Q: The target is an acyl dehydratase from Bacillales: MEIGQTLEPLQKEEITHTQLVRYAGASGDFNPIHTVVPFAEAAGLGGVIAHGMLVMGFVGQAIGQWFEVKNLKKFTTRFKAMTRPGERITIQGRVVDENETCWICEAEAVNESAEVKVKAFFEIKK

The starting minibinder is: SEEGRKRYRVRATQRSLDPDGVTVTVTVDRIPLAAARQHARNFRRFLEDPARRAPLSVLPKGRVTVEVEIIELPPQ

The predicted pose of the binder on its target:
């Protein structure tokens, strides 16, 4: 591993309303802004939106494909934008620094228009 | 009002009780107080409950502590 090294991008399938309904069941987060279109429209969202934690989960999935999960020591995320059905998310990652014990990496969840949904930093034990 | 113009950061930190476990931090920025309170509750519920975390394989599966902060931000 070296500083500046890019990691293999993880390409997700299109986000669908059905996926959001399934994730609501799996996570127990039944906020109707994620599953009930008329409710989300009345709330001014223009339609249902993905759970932020679902998109954070895509970043976690990518980390688990790049590295052994037992070596993950820090996982810091910042929500940047809402994700909607119809969007296709790509997870991109890069090694940006190191300390005595860990590689320091960044990752982003972006859509096809390069809009950043989640910005993340994580640390992997050397 | 002055209160309605204020913006906040919510930061939730989950620490594994396993000494080799992961520390997870989730942040959302520059939101009104009512939204900040809602996010704080949602982040805490998500991070504290193993069942809610189970779909996300990289998060700790064992016992954790969760701290949630609502931080007032300076004007932009």

A: Every structure and every verdict on binding here comes from prediction rather than measurement.

Q: Binder loop residue Leu59 only grazes the target's Met56 and Phe75. Which binds more tightly, the Leu59Val variant or the starting design?

A: Neither; they are predicted to be equivalent, so the starting design remains the current lead. Val59 brushes Met56 alone. With so little contact to begin with, a shorter side chain probably has little to lose.

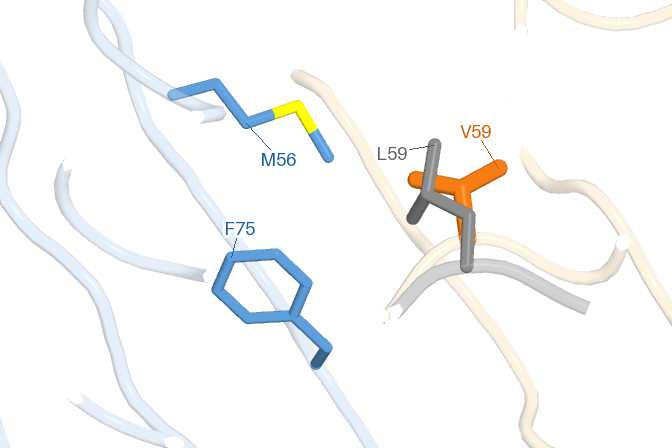
Leu59Val is shown with the old side chain in gray, the new one in orange, and target Met56 and Phe75 in blue. Only one of the repeated predictions is pictured each time, with dashes for its possible hydrogen bonds; a bond that most other predictions lack is treated as absent in the text.

Q: Val26, on the binder's second strand, rests against target Met53, Met56 and Phe79. Would Val26Tyr be a step backward?

A: Yes, predicted binding worsens greatly. Tyr26 touches the same residues, but binder Phe43 and Phe46 both lose target Met53, and binder Val58 loses target Val69. Phe46 gains a contact with target Asp29. The bulky ring likely crowds a hydrophobic patch that valine shares comfortably with its neighbors.

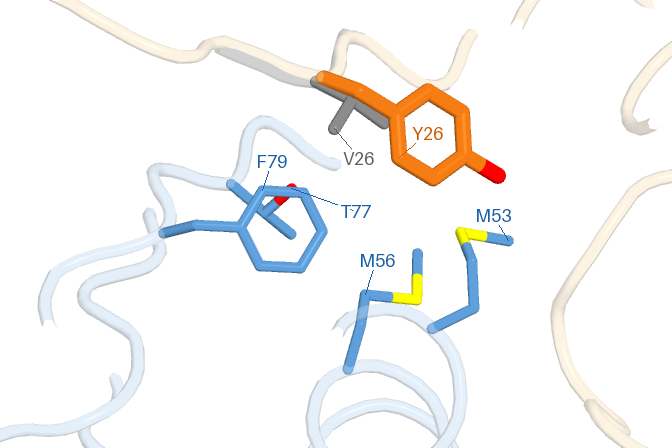
Val26Tyr is shown with target Met53, Met56, Thr77 and Phe79.

Q: On the same strand, Thr25 makes backbone hydrogen bonds with target Phe75 and Thr77 and touches Thr76. How does the Thr25His variant bind compared with the current lead?

A: About as well, in the prediction. His25 keeps those contacts, reaches target Lys74 and adds a backbone hydrogen bond to Thr77. The two strands pair through their backbones, which may explain why this replacement matters little.

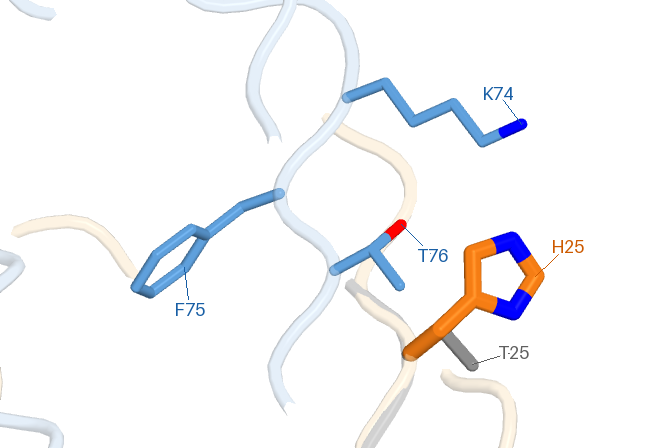
Thr25His appears beside target Lys74, Phe75 and Thr76.

Q: Binder loop residue Val58 nestles against target Gly60, Val69 and Phe75. Which binds more tightly, the Val58Ala variant or the current lead?

A: The current lead is predicted to. Ala58 only skims Val69, and nearby contacts shift. Binder Pro55 moves from target Ala26 to Gly57, binder Leu56 moves from target Gly57 to Phe75, and binder Arg52 loses its hydrogen bond to target Gly28. Valine probably anchors this segment in a way that a lone methyl group cannot.

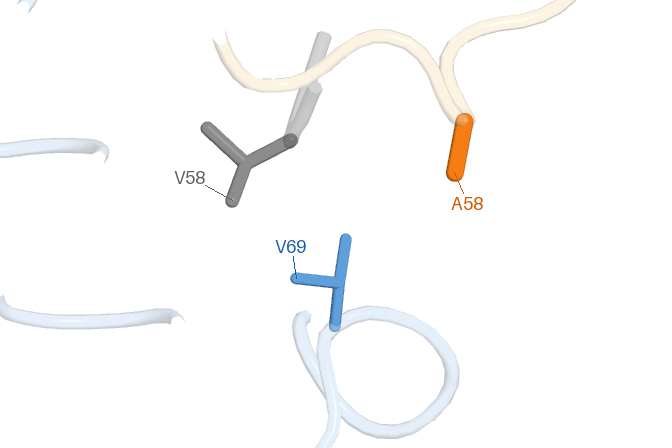
Val58Ala is shown near target Val69, with the old binder laid onto the new pose.

Q: Phe46, in the binder's first helix, leans on target Met53. Would Phe46Trp set the binder back?

A: No, the prediction is more like standing still. Trp46 keeps the Met53 contact, while binder Pro55 loses its hold on target Ala26. There seems to be room for a larger ring, but it finds no new partner.

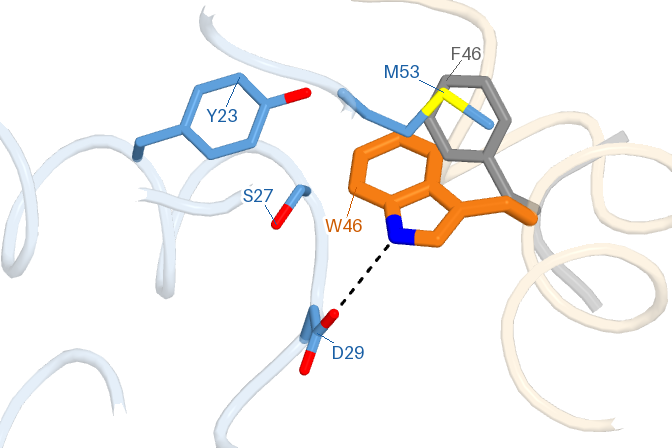
Phe46Trp is shown with target Tyr23, Ser27, Asp29 and Met53.

Q: In the same helix, Phe43 contacts target Met53 and Phe79. Describe how the Phe43Val variant binds compared with the current lead.

A: It is expected to bind about equally. Val43 keeps only Met53. Elsewhere, binder Pro55 and Val58 lose target Ala26 and Val69 respectively, and binder Arg52 gains target Ser27. The ring appears dispensable, though the contacts do not explain why these losses cost so little.

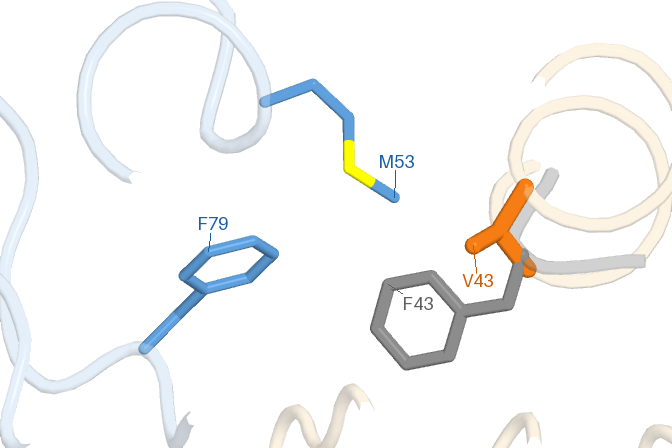
Phe43Val appears beside target Met53 and Phe79.

Q: Thr27, on the binder's second strand, pairs through its backbone with target Thr77 and Phe79 and lies against Arg78. Which binds more tightly, the Thr27Gln variant or the current lead?

A: Neither; their computed binding looks equivalent. Gln27 keeps all of those contacts, although binder Val24 loses target Phe75. Trading one polar side chain for a longer one apparently offers nothing extra.

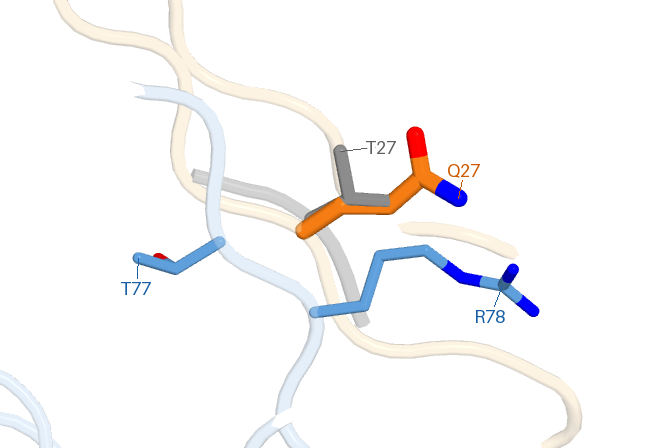
Thr27Gln is shown with target Thr77 and Arg78.

Q: Val24, also on that strand, sits against target Phe75. Would Val24Arg be a step backward?

A: Yes, modelled binding worsens. Arg24 still touches Phe75, but binder Pro55 loses target Ala26, and binder Arg52 gives up its hydrogen bond to target Gly28 while gaining contact with Ser27. A long, charged side chain is probably a poor match for the nonpolar surface at Phe75.

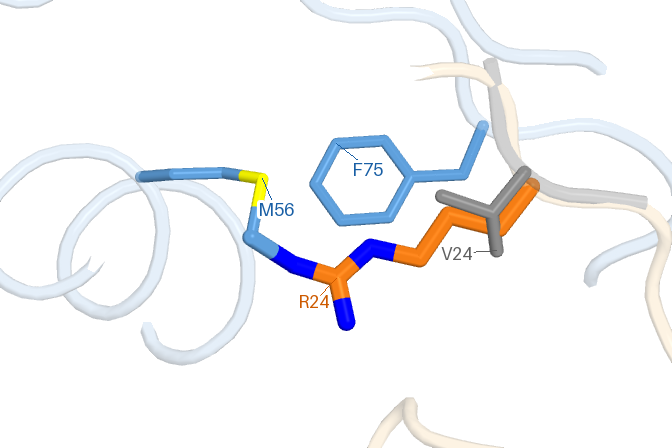
Val24Arg appears beside target Met56 and Phe75.

Q: Binder loop residue Arg7 has no lasting contact with the target. How does the Arg7Leu variant compare with the current lead?

A: It is predicted to bind much the same. Leu7 does not engage the target either, and the only addition is binder Arg52 touching target Ser27. The position is likely too remote for its charge to matter.

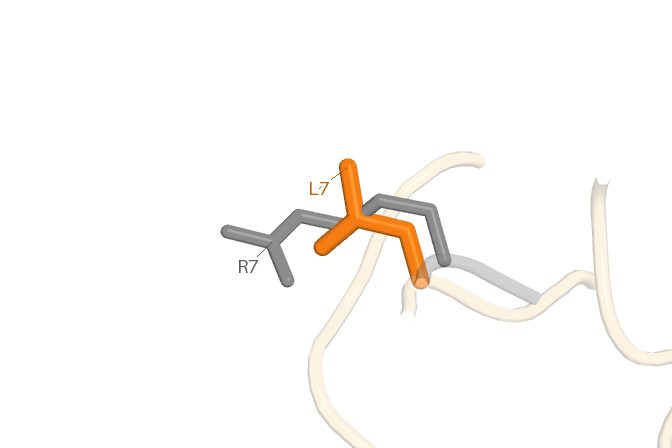
Arg7Leu is shown with no target residue close enough to draw.

Q: Back on the binder's second strand, Val26 touches target Met53, Met56 and Phe79. Which binds more tightly, the Val26Phe variant or the current lead?

A: The current lead does, by prediction. Phe26 keeps both methionines but loses Phe79, and binder Val58 loses target Val69. Since both aromatic replacements fare worse, bulk is the likely problem, and tyrosine's hydroxyl may add a further penalty.

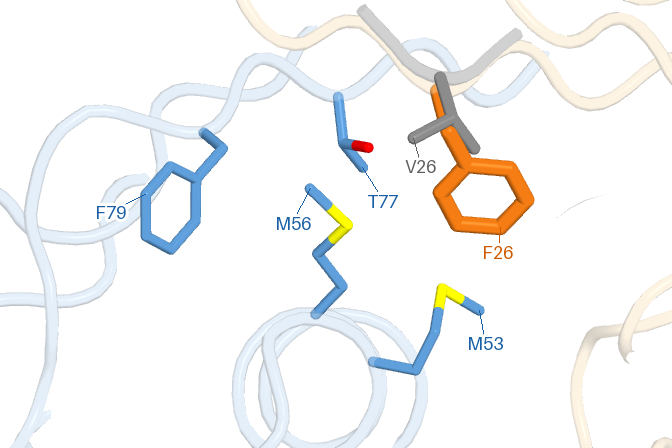
Val26Phe is shown with target Met53, Met56, Thr77 and Phe79.

Q: Binder Thr27 pairs with the backbone of target Thr77 and Phe79 and touches Arg78. Would Thr27Ile be a step backward?

A: No, it is a predicted step forward, and this variant becomes the current lead. Ile27 has the same partners, so the contacts alone do not explain the gain. Unlike glutamine, isoleucine keeps threonine's strand-favoring branched shape, and its nonpolar side chain may better cover the hydrocarbon stem of Arg78.

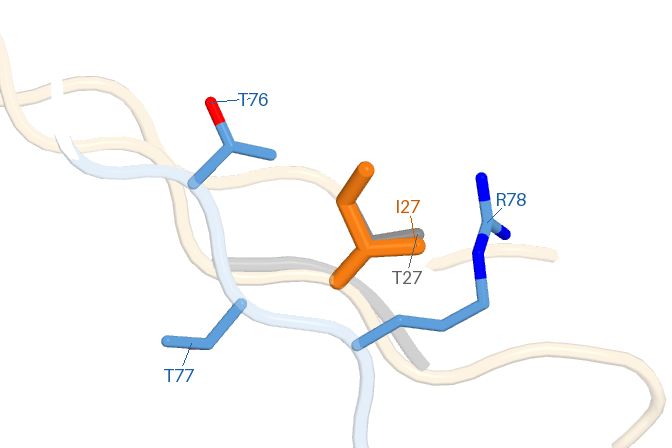
Thr27Ile appears beside target Thr76, Thr77 and Arg78.

Q: Arg52, in the binder's second helix, now touches target Ser27 and Gly28 and hydrogen bonds to the backbone of both. Describe how the Arg52His variant compares.

A: Its modelled binding is about level with the current lead, so arginine stays. His52 touches both residues but hydrogen bonds only to Ser27. A shorter polar side chain seems sufficient here.

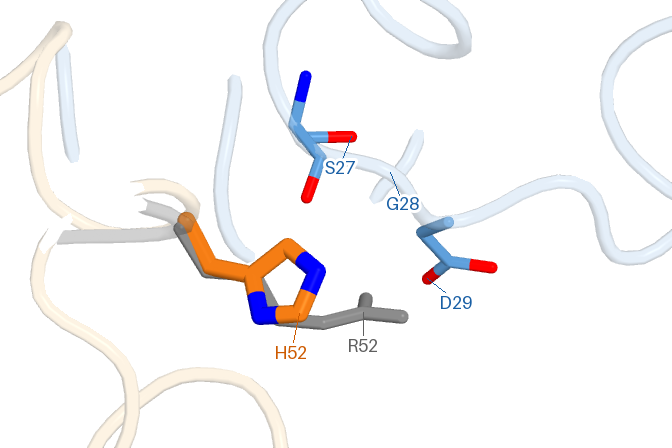
Arg52His is shown with target Ser27, Gly28 and Asp29.

Q: In that same helix, Pro55 only brushes target Ala26. Which binds more tightly, the Pro55Leu variant or the current lead?

A: The variant is predicted to, and it becomes the current lead, with Ile27 retained. Leu55 settles against target Tyr23, Ala26 and Ser27. Binder Leu56 also gains target Met56, while binder Arg52 no longer rests on target Gly28. Leucine probably buries surface that the compact proline ring could not reach.

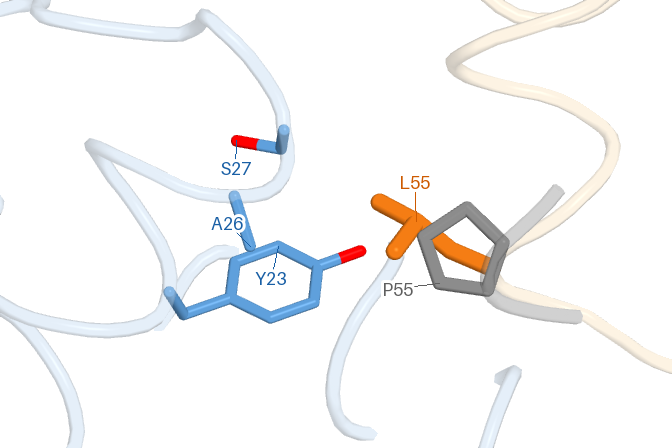
Pro55Leu appears beside target Tyr23, Ala26 and Ser27.

Q: Glu2, in a loop at the binder's N-terminus, makes no consistent target contact. Would Glu2Pro set the binder back?

A: No, expected binding stays about where it is, and the replacement is not kept. Pro2 also has no stable partner, so stiffening this end presumably does little at the interface.

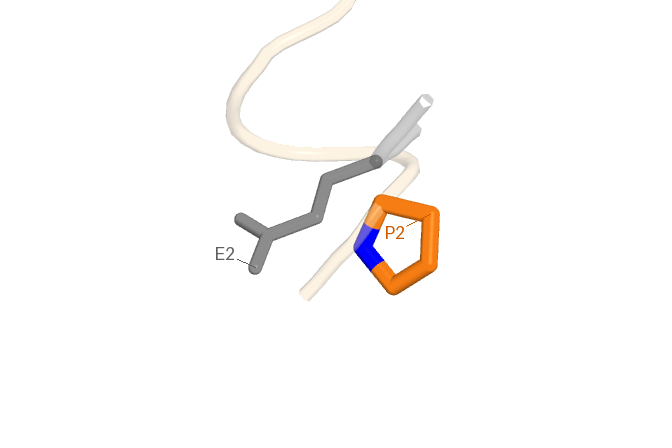
Glu2Pro is shown with no target residue near enough to include.

Q: Binder Phe46, in the first helix, still rests on target Met53. How does the Phe46Met variant bind compared with the current lead?

A: Much the same in the prediction, so phenylalanine stays. Met46 touches target Ser27 as well as Met53, and binder Asn42 gains target Asp29, but binder Val26 loses Met53. Together with the tryptophan variant, this suggests that several large hydrophobic side chains serve equally well.

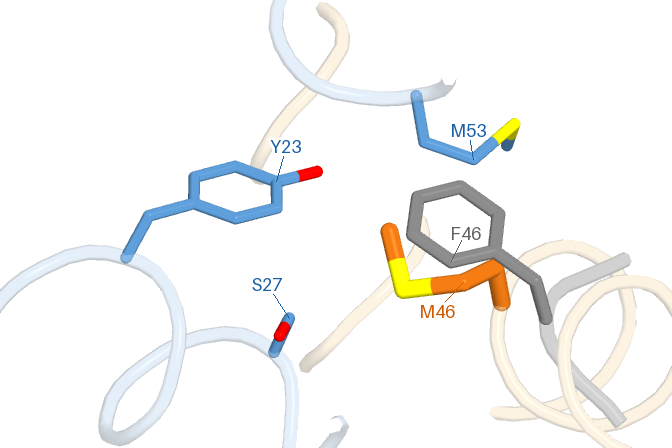
Phe46Met is shown with target Tyr23, Ser27 and Met53.

Q: Binder loop residue Leu56 lies against target Met56 and Gly57. Which binds more tightly, the Leu56Ile variant or the current lead?

A: The variant does, by prediction, and it becomes the current lead. Ile56 touches the same residues, so the contacts leave the gain unexplained. Branching closer to the backbone may steady the loop or fit more snugly over the glycine.

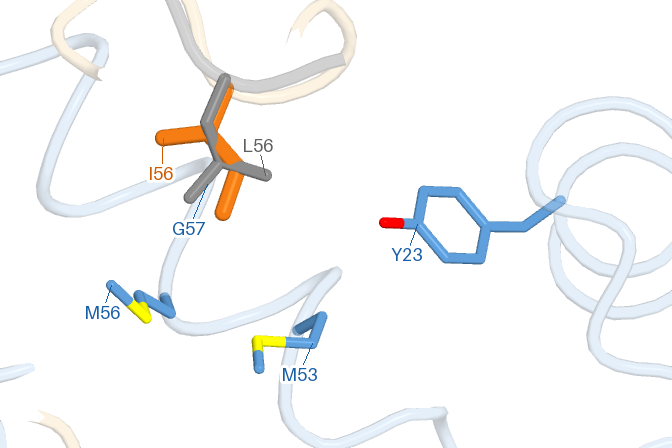
Leu56Ile appears beside target Tyr23, Met53, Met56 and Gly57.

Q: Which design is best overall?

A: The one combining Thr27Ile, Pro55Leu and Leu56Ile, which is predicted to bind far better than the starting design, with a confidently modelled interface.

Its sequence is: SEEGRKRYRVRATQRSLDPDGVTVTVIVDRIPLAAARQHARNFRRFLEDPARRALISVLPKGRVTVEVEIIELPPQ

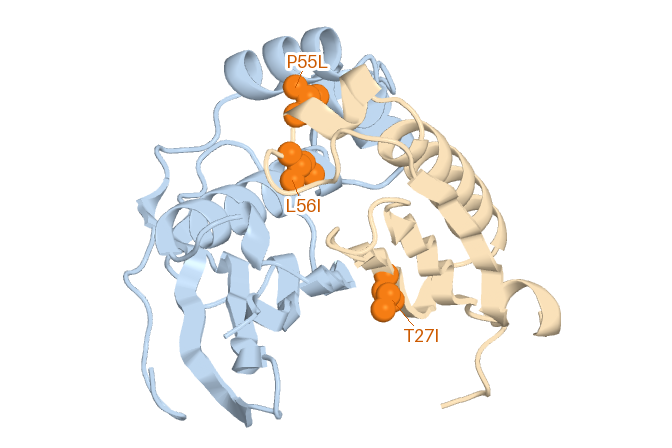
The whole final complex is shown with the target in pale blue, the binder in pale orange, and side chains that differ from the start as orange spheres.

Q: What does this target want from a binder?

A: The predictions favor a strand that pairs with the target's backbone from Lys73 to Phe79, here through binder Thr23, Thr25 and Ile27. They prefer a branched, nonpolar side chain at binder position 27, against target Arg78, which also forms a salt bridge with binder Asp29, a residue never varied. On the strand's other face, compact valines at 24 and 26 suit the hydrophobic patch of target Met53, Met56, Phe75 and Phe79.

They also favor aliphatic side chains in the binder's second helix and the loop after it: leucine at 55 against target Tyr23, Ala26 and Ser27, isoleucine at 56 over target Met56 and Gly57, and valine at 58 against target Gly60, Val69, Leu72 and Phe75. Binder positions 2, 7, 25, 43, 46, 52 and 59 accept the replacements tried without clear gain. The predictions argue against aromatic rings at binder position 26, arginine at 24, and shrinking 58 to alanine.